A phenylalanine on a helix of the target, the HicB-like antitoxin of toxin-antitoxin system domain-containing protein from Veillonellaceae, marks the site considered here. With nearby tyrosines it forms an aromatic patch, bordered by charged and small polar residues. The binder is a 77-residue minibinder. Every structure and binding effect described below is computed, not measured.

Target sequence: MQERGEMMTYFYPAIFKHDAEKKIFTAVFPDLPGCQAQGRSMDEAAKKARDAMAASLLEMEEKEISIPLPSDERLLQHRLRHAKVCVMLVDMNSYRAFRAYKVKHAESKSAEWAASARKSRKSSFLSRVFGLR

Starting binder sequence: SLSESERELAEENLEDLKFFAGFLKEKKSPRLERKVKSMIEKYKEDRRAMLRADEFIHKILSEVMKEMAERAAAESN

A model of the two together, with the target as the first chain:
């Protein structure tokens, strides 16, 4: 059983692959079953991968599932020359606290997200019509 | 120069940093709040650096929890 502590920081390697045809980057955690994320850029995929990793670890803690040990990042990178291996960091105590804060302020964040999504939709439309700037 | 998707990510990350500064204010962590606000100003001028703001947020998050644990221990004494 994992208890909350000051130093509950997890490090897991994620394998990033680029699908040039679909123009997506995919991140997969070999040690975390079903944990993956996608983004339109390396940085976006990494951001979503960190969130996916944190959510996966939180679920394992809640269901009292044994949390797997991380694979060696250097060994993975050596074996996977056509992919980028990056170690992702999550502090579960910090993640829980920040997530609780986000939930507490969801009304404000929702309004800001809706406004941002409207602007992003227009930007995506312009990008699709006129290409990237 | 940033692609459209990178510009969208940078905007999202900027909003996340501003939201995070509010979190640090609520946690009464003025040292870390100042650090985040300083980084917001830096990132406004360097949008490419903004793409990696998520990593910065998570590093500061671990520091704030350490700070809070230290304060709780001190108050127990």
């Amino acid at each position: 059983m994992q208890e909350r502590g000051e130093m509950m920081t997890y490090f897991y390697p994620a394998i990033f692959k680029h699908d040039a045809e679909k123009k997506i980057f995919t991140a997969v955690f070999p040690d975390l079953p079903g944990c993956q994320a996608q983004g339109r850029s390396m940085d976006e995929a990494a951001k979503k991968a960190r969130d996916a990793m944190a959510a996966s670890l939180l679920e394992m803690e809640e269901k009292e599932i044994s949390i797997p040990l991380p694979s060696d990042e250097r060994l993975l990178q050596h074996r996977l020359r056509h992919a980028k291996v990056c170690v992702m960091l999550v502090d579960m105590n910090s993640y829980r606290a920040f997530r609780a804060y986000k939930v507490k302020h969801a009304e404000s964040k929702s309004a800001e997200w809706a406004a941002s999504a409207r602007k992003s939709r227009k930007s995506s439309f312009l990008s699709r019509v006129f290409g990237l700037r | 120069s940033l692609s459209e998707s990178e510009r969208e990510l940078a905007e999202e990350n900027l909003e996340d940093l501003k939201f995070f500064a509010g979190f640090l204010k609520e946690k009464k962590s003025p040292r870390l709040e100042r650090k985040v606000k300083s980084m917001i100003e830096k990132y406004k001028e360097d949008r490419r650096a903004m793409l990696r703001a998520d990593e910065f947020i998570h590093k500061i998050l671990s520091e704030v929890m350490k700070e809070m644990a230290e304060r709780a221990a001190a108050e127990s004494n």

The starting design meets the target with its first and third helices. Binder Phe20, Phe23, Ile57 and Leu61 gather around target Phe98, while binder Glu8, Glu12, Asp16 and Asp54 form salt bridges with target Arg40, Lys47 and Arg50. Each candidate is made from, and compared with, the best design so far, called the parent. Mutations are always in the binder, and target residues are labelled as such.

Candidate 1 combines Glu8 to Lys, Leu61 to Lys and Ala69 to Val, and its predicted interaction loses much of the parent's strength. In the parent, Glu8 on the first helix pairs with target Arg40. On the third helix, Leu61 rests against target Ser94 and Phe98, and Ala69 has no lasting contact. The candidate cannot be placed reliably on the target, so its contacts are unknown. Charge repulsion at position 8 and a charge in the nonpolar setting of position 61 are both plausible causes, but neither is isolated.

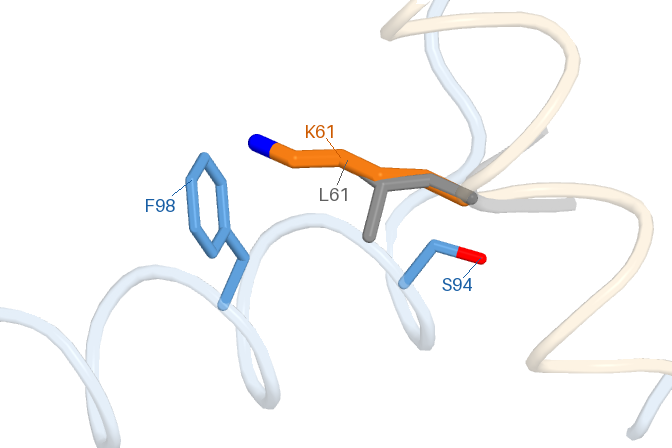
Leu61 to Lys is overlaid on the parent's pose beside target Ser94 and Phe98, with the old side chain gray, the new one orange and target residues blue. Dashes in these pictures mark polar contacts in a single prediction; the text goes by what most predictions agree on, which may be fewer bonds.

With Phe23 to Ile, candidate 2 is predicted to bind the target far less tightly. Phe23, on the first helix, lies against target Ala97, Phe98 and Tyr101, and with isoleucine there no dependable bound arrangement emerges. Isoleucine is nonpolar too, but it is shorter and branches close to the backbone. This suggests that the patch needs the reach and flat face of a ring, and that hydrophobicity alone is insufficient.

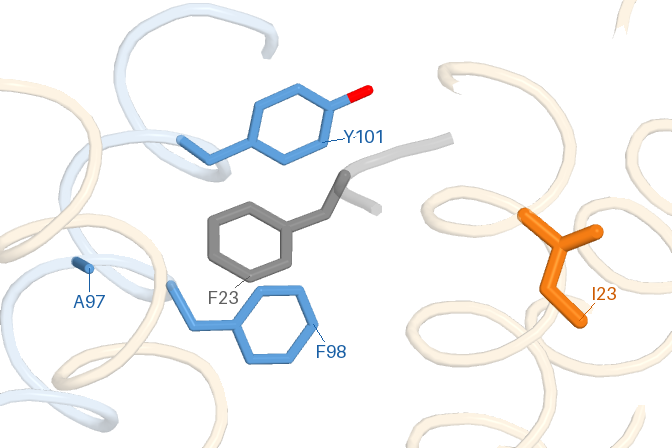
Phe23 to Ile is overlaid on the parent's pose with target Ala97, Phe98 and Tyr101.

With Glu12 to Trp, Gly22 to Ile and Leu61 to Gln in place in candidate 3, modelled binding falls sharply. In the parent's first helix, Glu12 forms a salt bridge with target Lys47, and Gly22 only grazes target Tyr101. The candidate's position on the target is uncertain. Tryptophan cannot keep the salt bridge, and glutamine puts a polar amide where leucine meets target Phe98. Either could contribute, as could the added bulk at position 22.

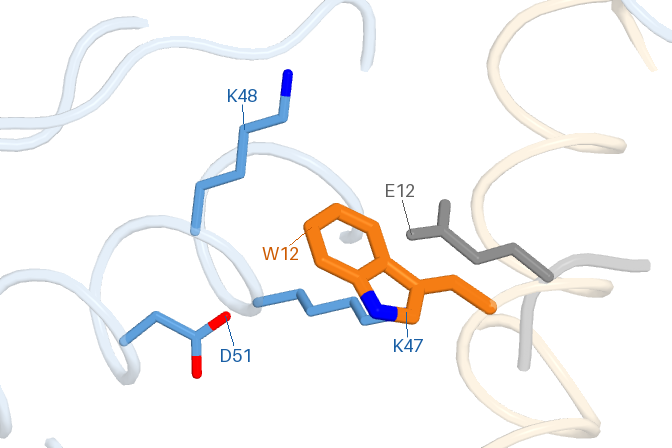
Glu12 to Trp is overlaid on the parent's pose near target Lys47, Lys48 and Asp51.

Candidate 4, which carries Glu4 to Gln, Leu51 to Asn and Ser62 to Ala, is predicted to be a weaker binder than the parent. Leu51, on the third helix, leans on target Asp43, which asparagine hardly reaches. Position 4 has no regular partner in either form, and position 62 trades a glancing contact with target Asp91 for one with target Ser94. Reduced packing at position 51 is the most visible explanation, although the mutations are not separated.

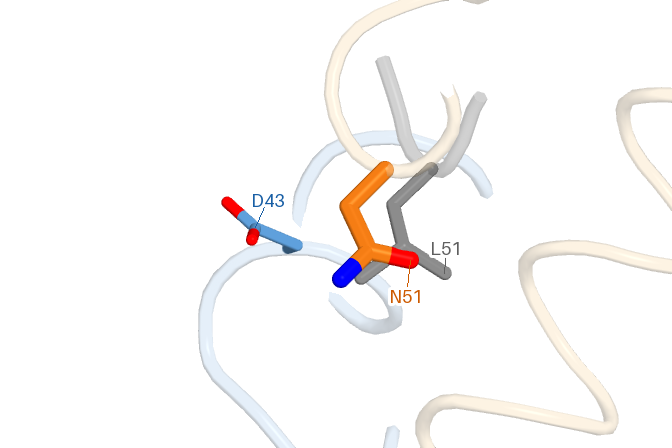
Leu51 to Asn is shown beside target Asp43.

Candidate 5, the Glu15 to Leu variant, shows improved predicted binding. Glu15, on the first helix, merely brushes target Lys109, whereas leucine settles against target Trp113 and Phe125. In this model, the gain seems to come from exchanging a little-used charge for a nonpolar side chain that can cover aromatic surface. This candidate becomes the parent.

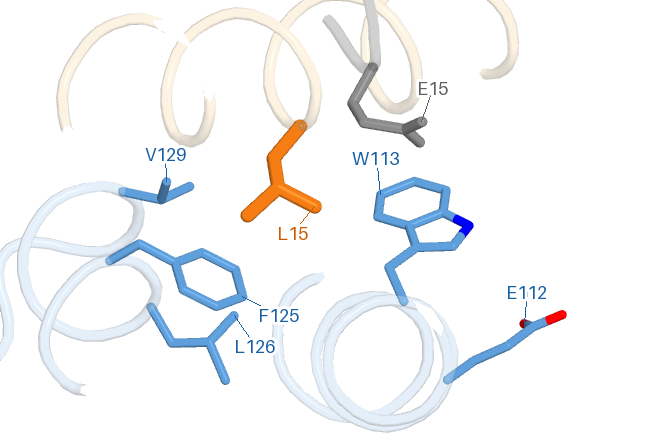
Glu15 to Leu is shown among target Glu112, Trp113, Phe125, Leu126 and Val129.

Candidate 6 introduces Glu8 to Asp, Glu12 to Asp and Phe23 to Ser, and its computed interaction is far weaker than the parent's. In the parent, Glu8 pairs with target Arg40, and Glu12 with target Lys47 and Arg128. No trustworthy complex is obtained for the candidate. The aspartates keep their charge on a shorter arm, while serine removes the ring that covers target Ala97, Phe98 and Tyr101. Given candidate 2, loss of that ring is the likeliest cause, though the shorter acids may add to it.

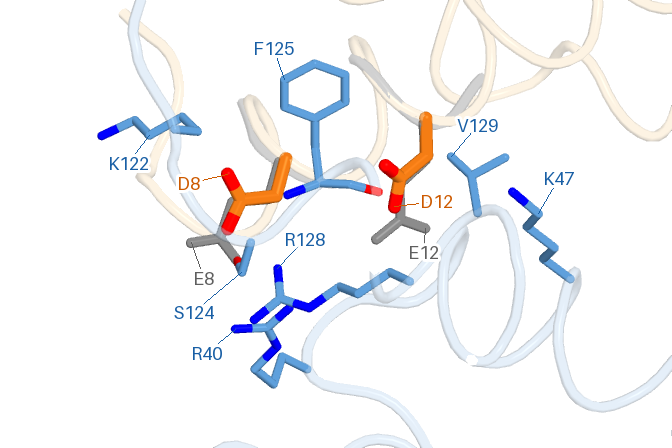
Glu8 to Asp and Glu12 to Asp are overlaid on the parent's pose, with target residues including Arg40, Lys47 and Arg128.

With Leu15 to Pro, Glu55 to Lys and Ser62 to Ala, candidate 7 is expected to bind much less tightly. In the parent, Leu15 contacts target Trp113 and Phe125, Glu55 on the third helix just reaches target Arg50, and Ser62 has no consistent partner. How the candidate would sit is unresolved. Proline lacks the backbone amide hydrogen that a helix uses and may distort the middle of the first helix, while Lys55 may repel target Arg50.

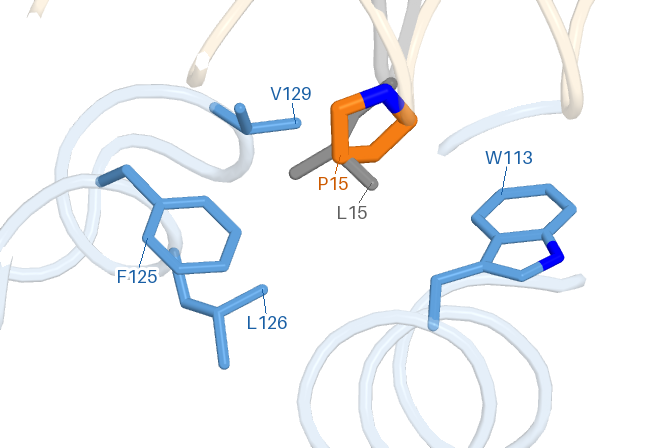
Leu15 to Pro is overlaid on the parent's pose with target Trp113, Phe125, Leu126 and Val129.

With Ser5 to Tyr, Leu51 to Ala and Glu55 to Asn in candidate 8, predicted binding falls steeply. Tyr5, early in the first helix, lies against target Arg40 as serine does, and Ala51 still meets target Asp43. Asn55 turns a marginal contact with target Arg50 into a hydrogen bond. Elsewhere, the backbone of Leu61 gains a hydrogen bond to target Ser94, and Phe19 loses touch with target Lys109. These contacts do not explain so large a loss, though the smaller side chain at 51 or the missing charge at 55 may matter.

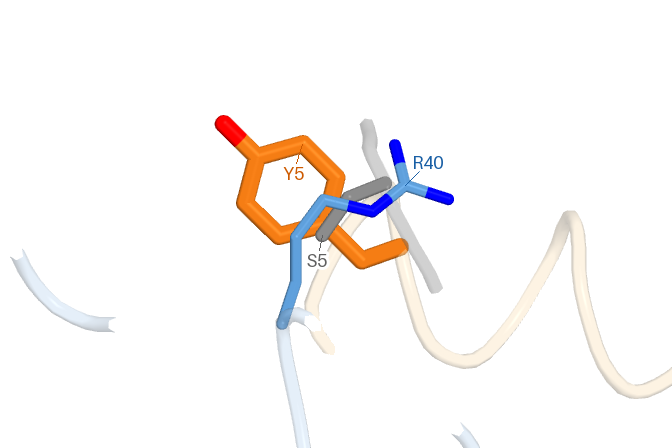
Ser5 to Tyr is shown beside target Arg40.

As a variant of the parent, candidate 9, Ser62 to Pro, is predicted to be a stronger binder. Serine at this third-helix position makes no persistent contact, while the proline ring fits against target Asp91. Proline is often costly within a helix, but here the added packing, perhaps with a local backbone adjustment, appears to outweigh any cost. The parent now carries Leu15 and Pro62.

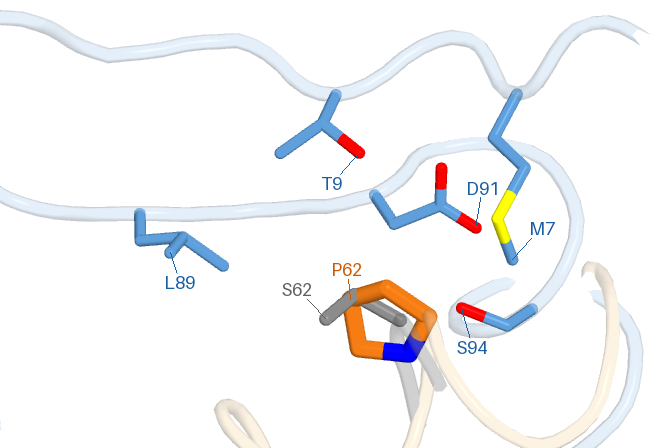
Ser62 to Pro is shown with target Met7, Thr9, Leu89, Asp91 and Ser94.

Candidate 10 makes the single mutation Arg47 to Pro, and its modelled interaction keeps the strength of the parent. Neither residue at this third-helix position engages the target in a sustained way, which probably accounts for the lack of effect. The mutation is not carried forward.

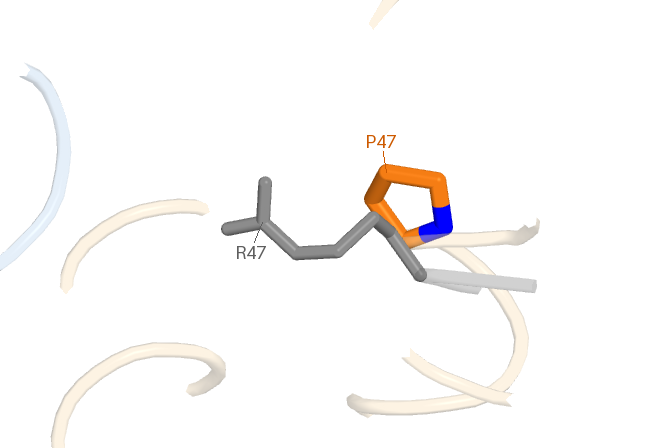
Arg47 to Pro is shown in the binder, with no target residue near enough to be drawn.

With Glu8 to Lys, His58 to Arg and Lys66 to Glu, candidate 11 appears in the prediction to bind far less tightly. On the parent's third helix, His58 sits against target Arg50 and Tyr95, and Lys66 has no stable contact. The candidate yields no reliable placement from which to read new contacts. Arg58 would bring a positive charge next to target Arg50, and Lys8 would turn the salt bridge with target Arg40 into a meeting of like charges. Repulsion is therefore a reasonable inference, though it cannot be assigned to one position.

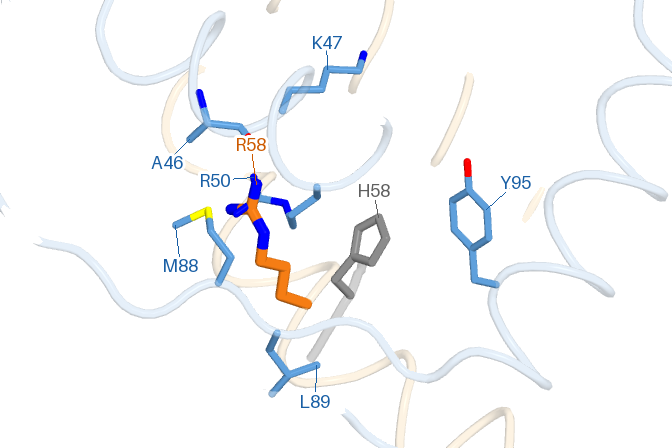
His58 to Arg is overlaid on the parent's pose, with target residues including Lys47, Arg50 and Tyr95.

With Leu15 to Glu, Tyr43 to Ser and Met65 to Ser in place in candidate 12, computed binding rises. Met65, on the third helix, rests on target Asn93 and Ser94. Serine instead hydrogen-bonds to target Asp91 and to both the side chain and backbone of target Ser94. Nearby, Leu61 gains contact with target Tyr95, and Val64 with target Ser94, as if the smaller residue lets the helix approach more closely. Position 43, on the second helix, has no steady partner before or after. Neither does position 15, so the leucine packing seen in candidate 5 has not persisted in this parent. Ser65 is the probable source of the gain, but it is not tested alone. All three mutations join Pro62 in the new parent.

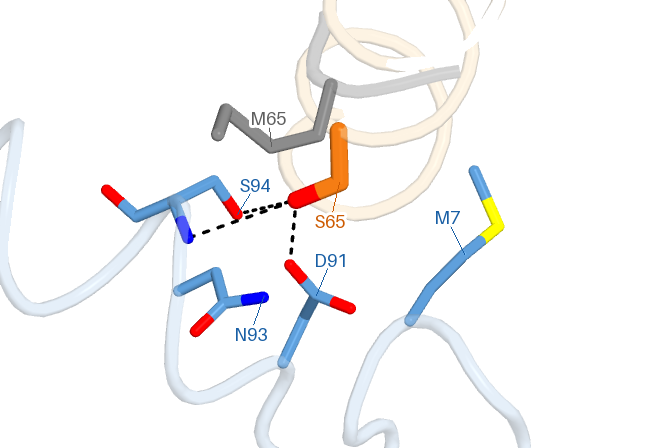
Met65 to Ser is shown with target Met7, Asp91, Asn93 and Ser94.

Candidate 13, Phe19 to Tyr, is predicted to be about as effective a binder as the parent. Either ring at this first-helix position lies against target Phe98, Tyr101, Lys102 and His105. The added hydroxyl seems to be accommodated without finding a partner on the target. The parent keeps Phe19.

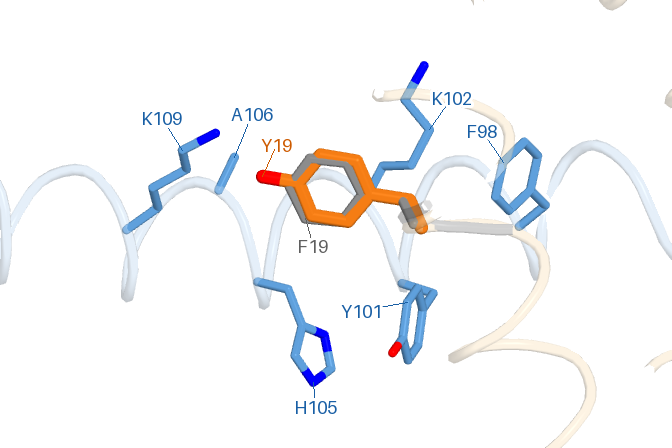
Phe19 to Tyr is shown among target residues including Phe98, Tyr101, Lys102 and His105.

Candidate 14, with Ser5 to Gln, Glu8 to Tyr and Glu12 to Asp, shows essentially unchanged predicted binding. Gln5 retains the contact with target Arg40, while Tyr8 gives up the salt bridge and scarcely meets that arginine. Asp12 still pairs with target Lys47. Unless the mutations offset one another, the salt bridge at position 8 is dispensable and either acid serves at position 12, which supports loss of Phe23 as the main problem in candidate 6. The parent is retained.

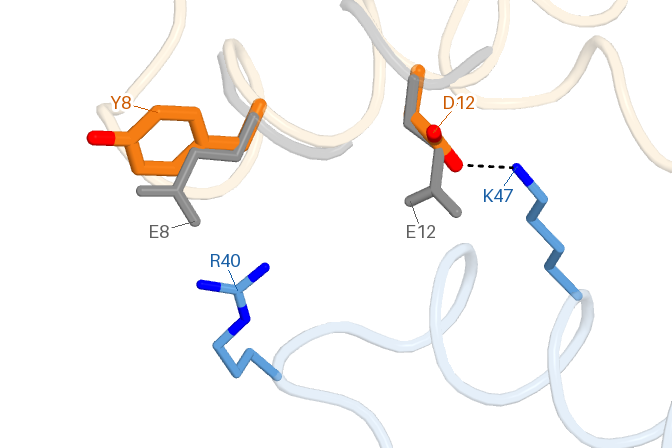
Glu12 to Asp and Glu8 to Tyr are shown with target Arg40 and Lys47.

In candidate 15, Leu61 to Asp, the predicted interaction loses a great deal of strength against the parent. Leucine fits against target Ser94 and Tyr95 and has a backbone hydrogen bond to that serine, whereas aspartate holds no lasting contact. Pro62 and Val64 also lose their packing, and Ser65 loses its bond to the backbone of target Ser94. New contacts, Glu26 with target Lys104, Lys59 with target Leu89 and Ile60 with target Ser94, do not compensate. Burying a carboxylate is costly, and the binder probably shifts to avoid it. The same need for a nonpolar residue would fit the Lys61 and Gln61 candidates.

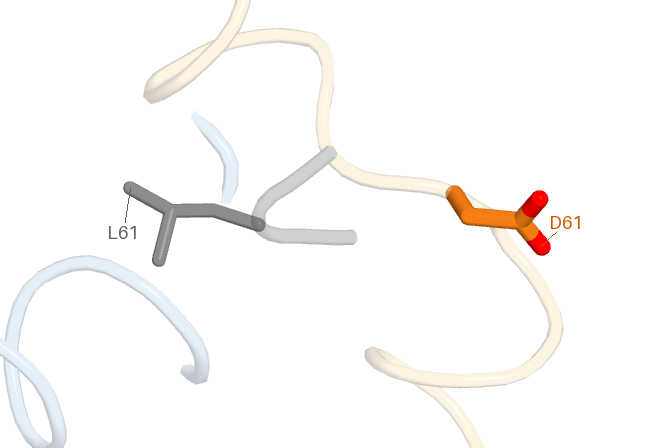
Leu61 to Asp is shown with the parent overlaid on the candidate's pose and no target residue near enough to be drawn.

With Gly22 to Glu, candidate 16 is expected to bind about as tightly as the parent. Glutamate lies against target Tyr101, which glycine only skims. The added contact brings no clear benefit, perhaps because a flexible, charged side chain gains little from touching a ring. The mutation is not kept.

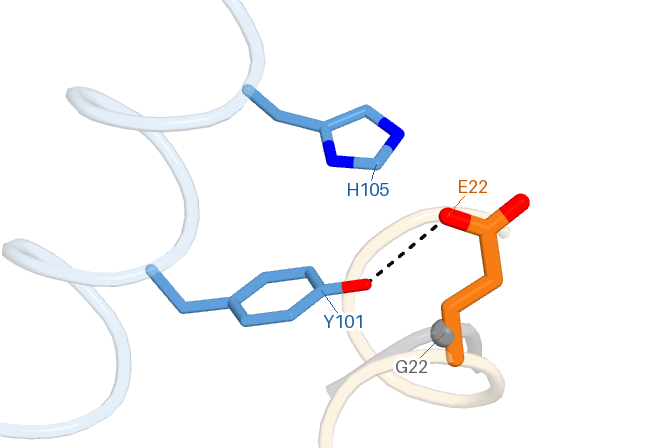
Gly22 to Glu is shown beside target Tyr101 and His105.

The best design overall is candidate 12, which has a confidently modelled interface and is predicted to bind far better than the starting design. It differs from the start by Tyr43 to Ser, Ser62 to Pro and Met65 to Ser, position 15 having returned to glutamate.

Final binder sequence: SLSESERELAEENLEDLKFFAGFLKEKKSPRLERKVKSMIEKSKEDRRAMLRADEFIHKILPEVSKEMAERAAAESN

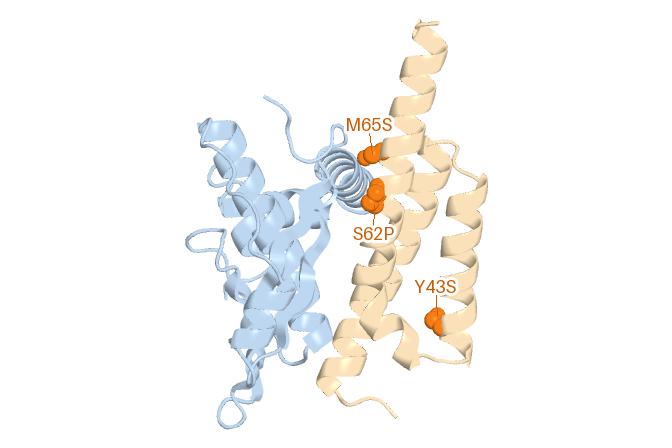
The whole final complex is shown with the target pale blue, the binder pale orange and the side chains that differ from the start as orange spheres.

Against this target, the predictions favor aromatic rings over the patch around target Phe98 and Tyr101: phenylalanine at binder position 23 and phenylalanine or tyrosine at 19, alongside Phe20 and Ile57, which are not varied. Near target Asp91, Ser94 and Tyr95, they favor a nonpolar leucine at 61, proline at 62 and, probably, a small hydrogen-bonding serine at 65. Acidic side chains at 12, 16 and 54 complement target Lys47, Lys102 and Arg50, although none is tested alone, and His58 lies against target Arg50 and Tyr95. Binder positions 5, 8, 22 and 47 tolerate some change. The predictions most clearly disfavor removing the ring at 23 or placing a charge at 61. On the weaker evidence of combined mutations, they also disfavor positive charges facing target Arg40 or Arg50, replacing Leu51 with a smaller or polar residue, and proline in the middle of the first helix.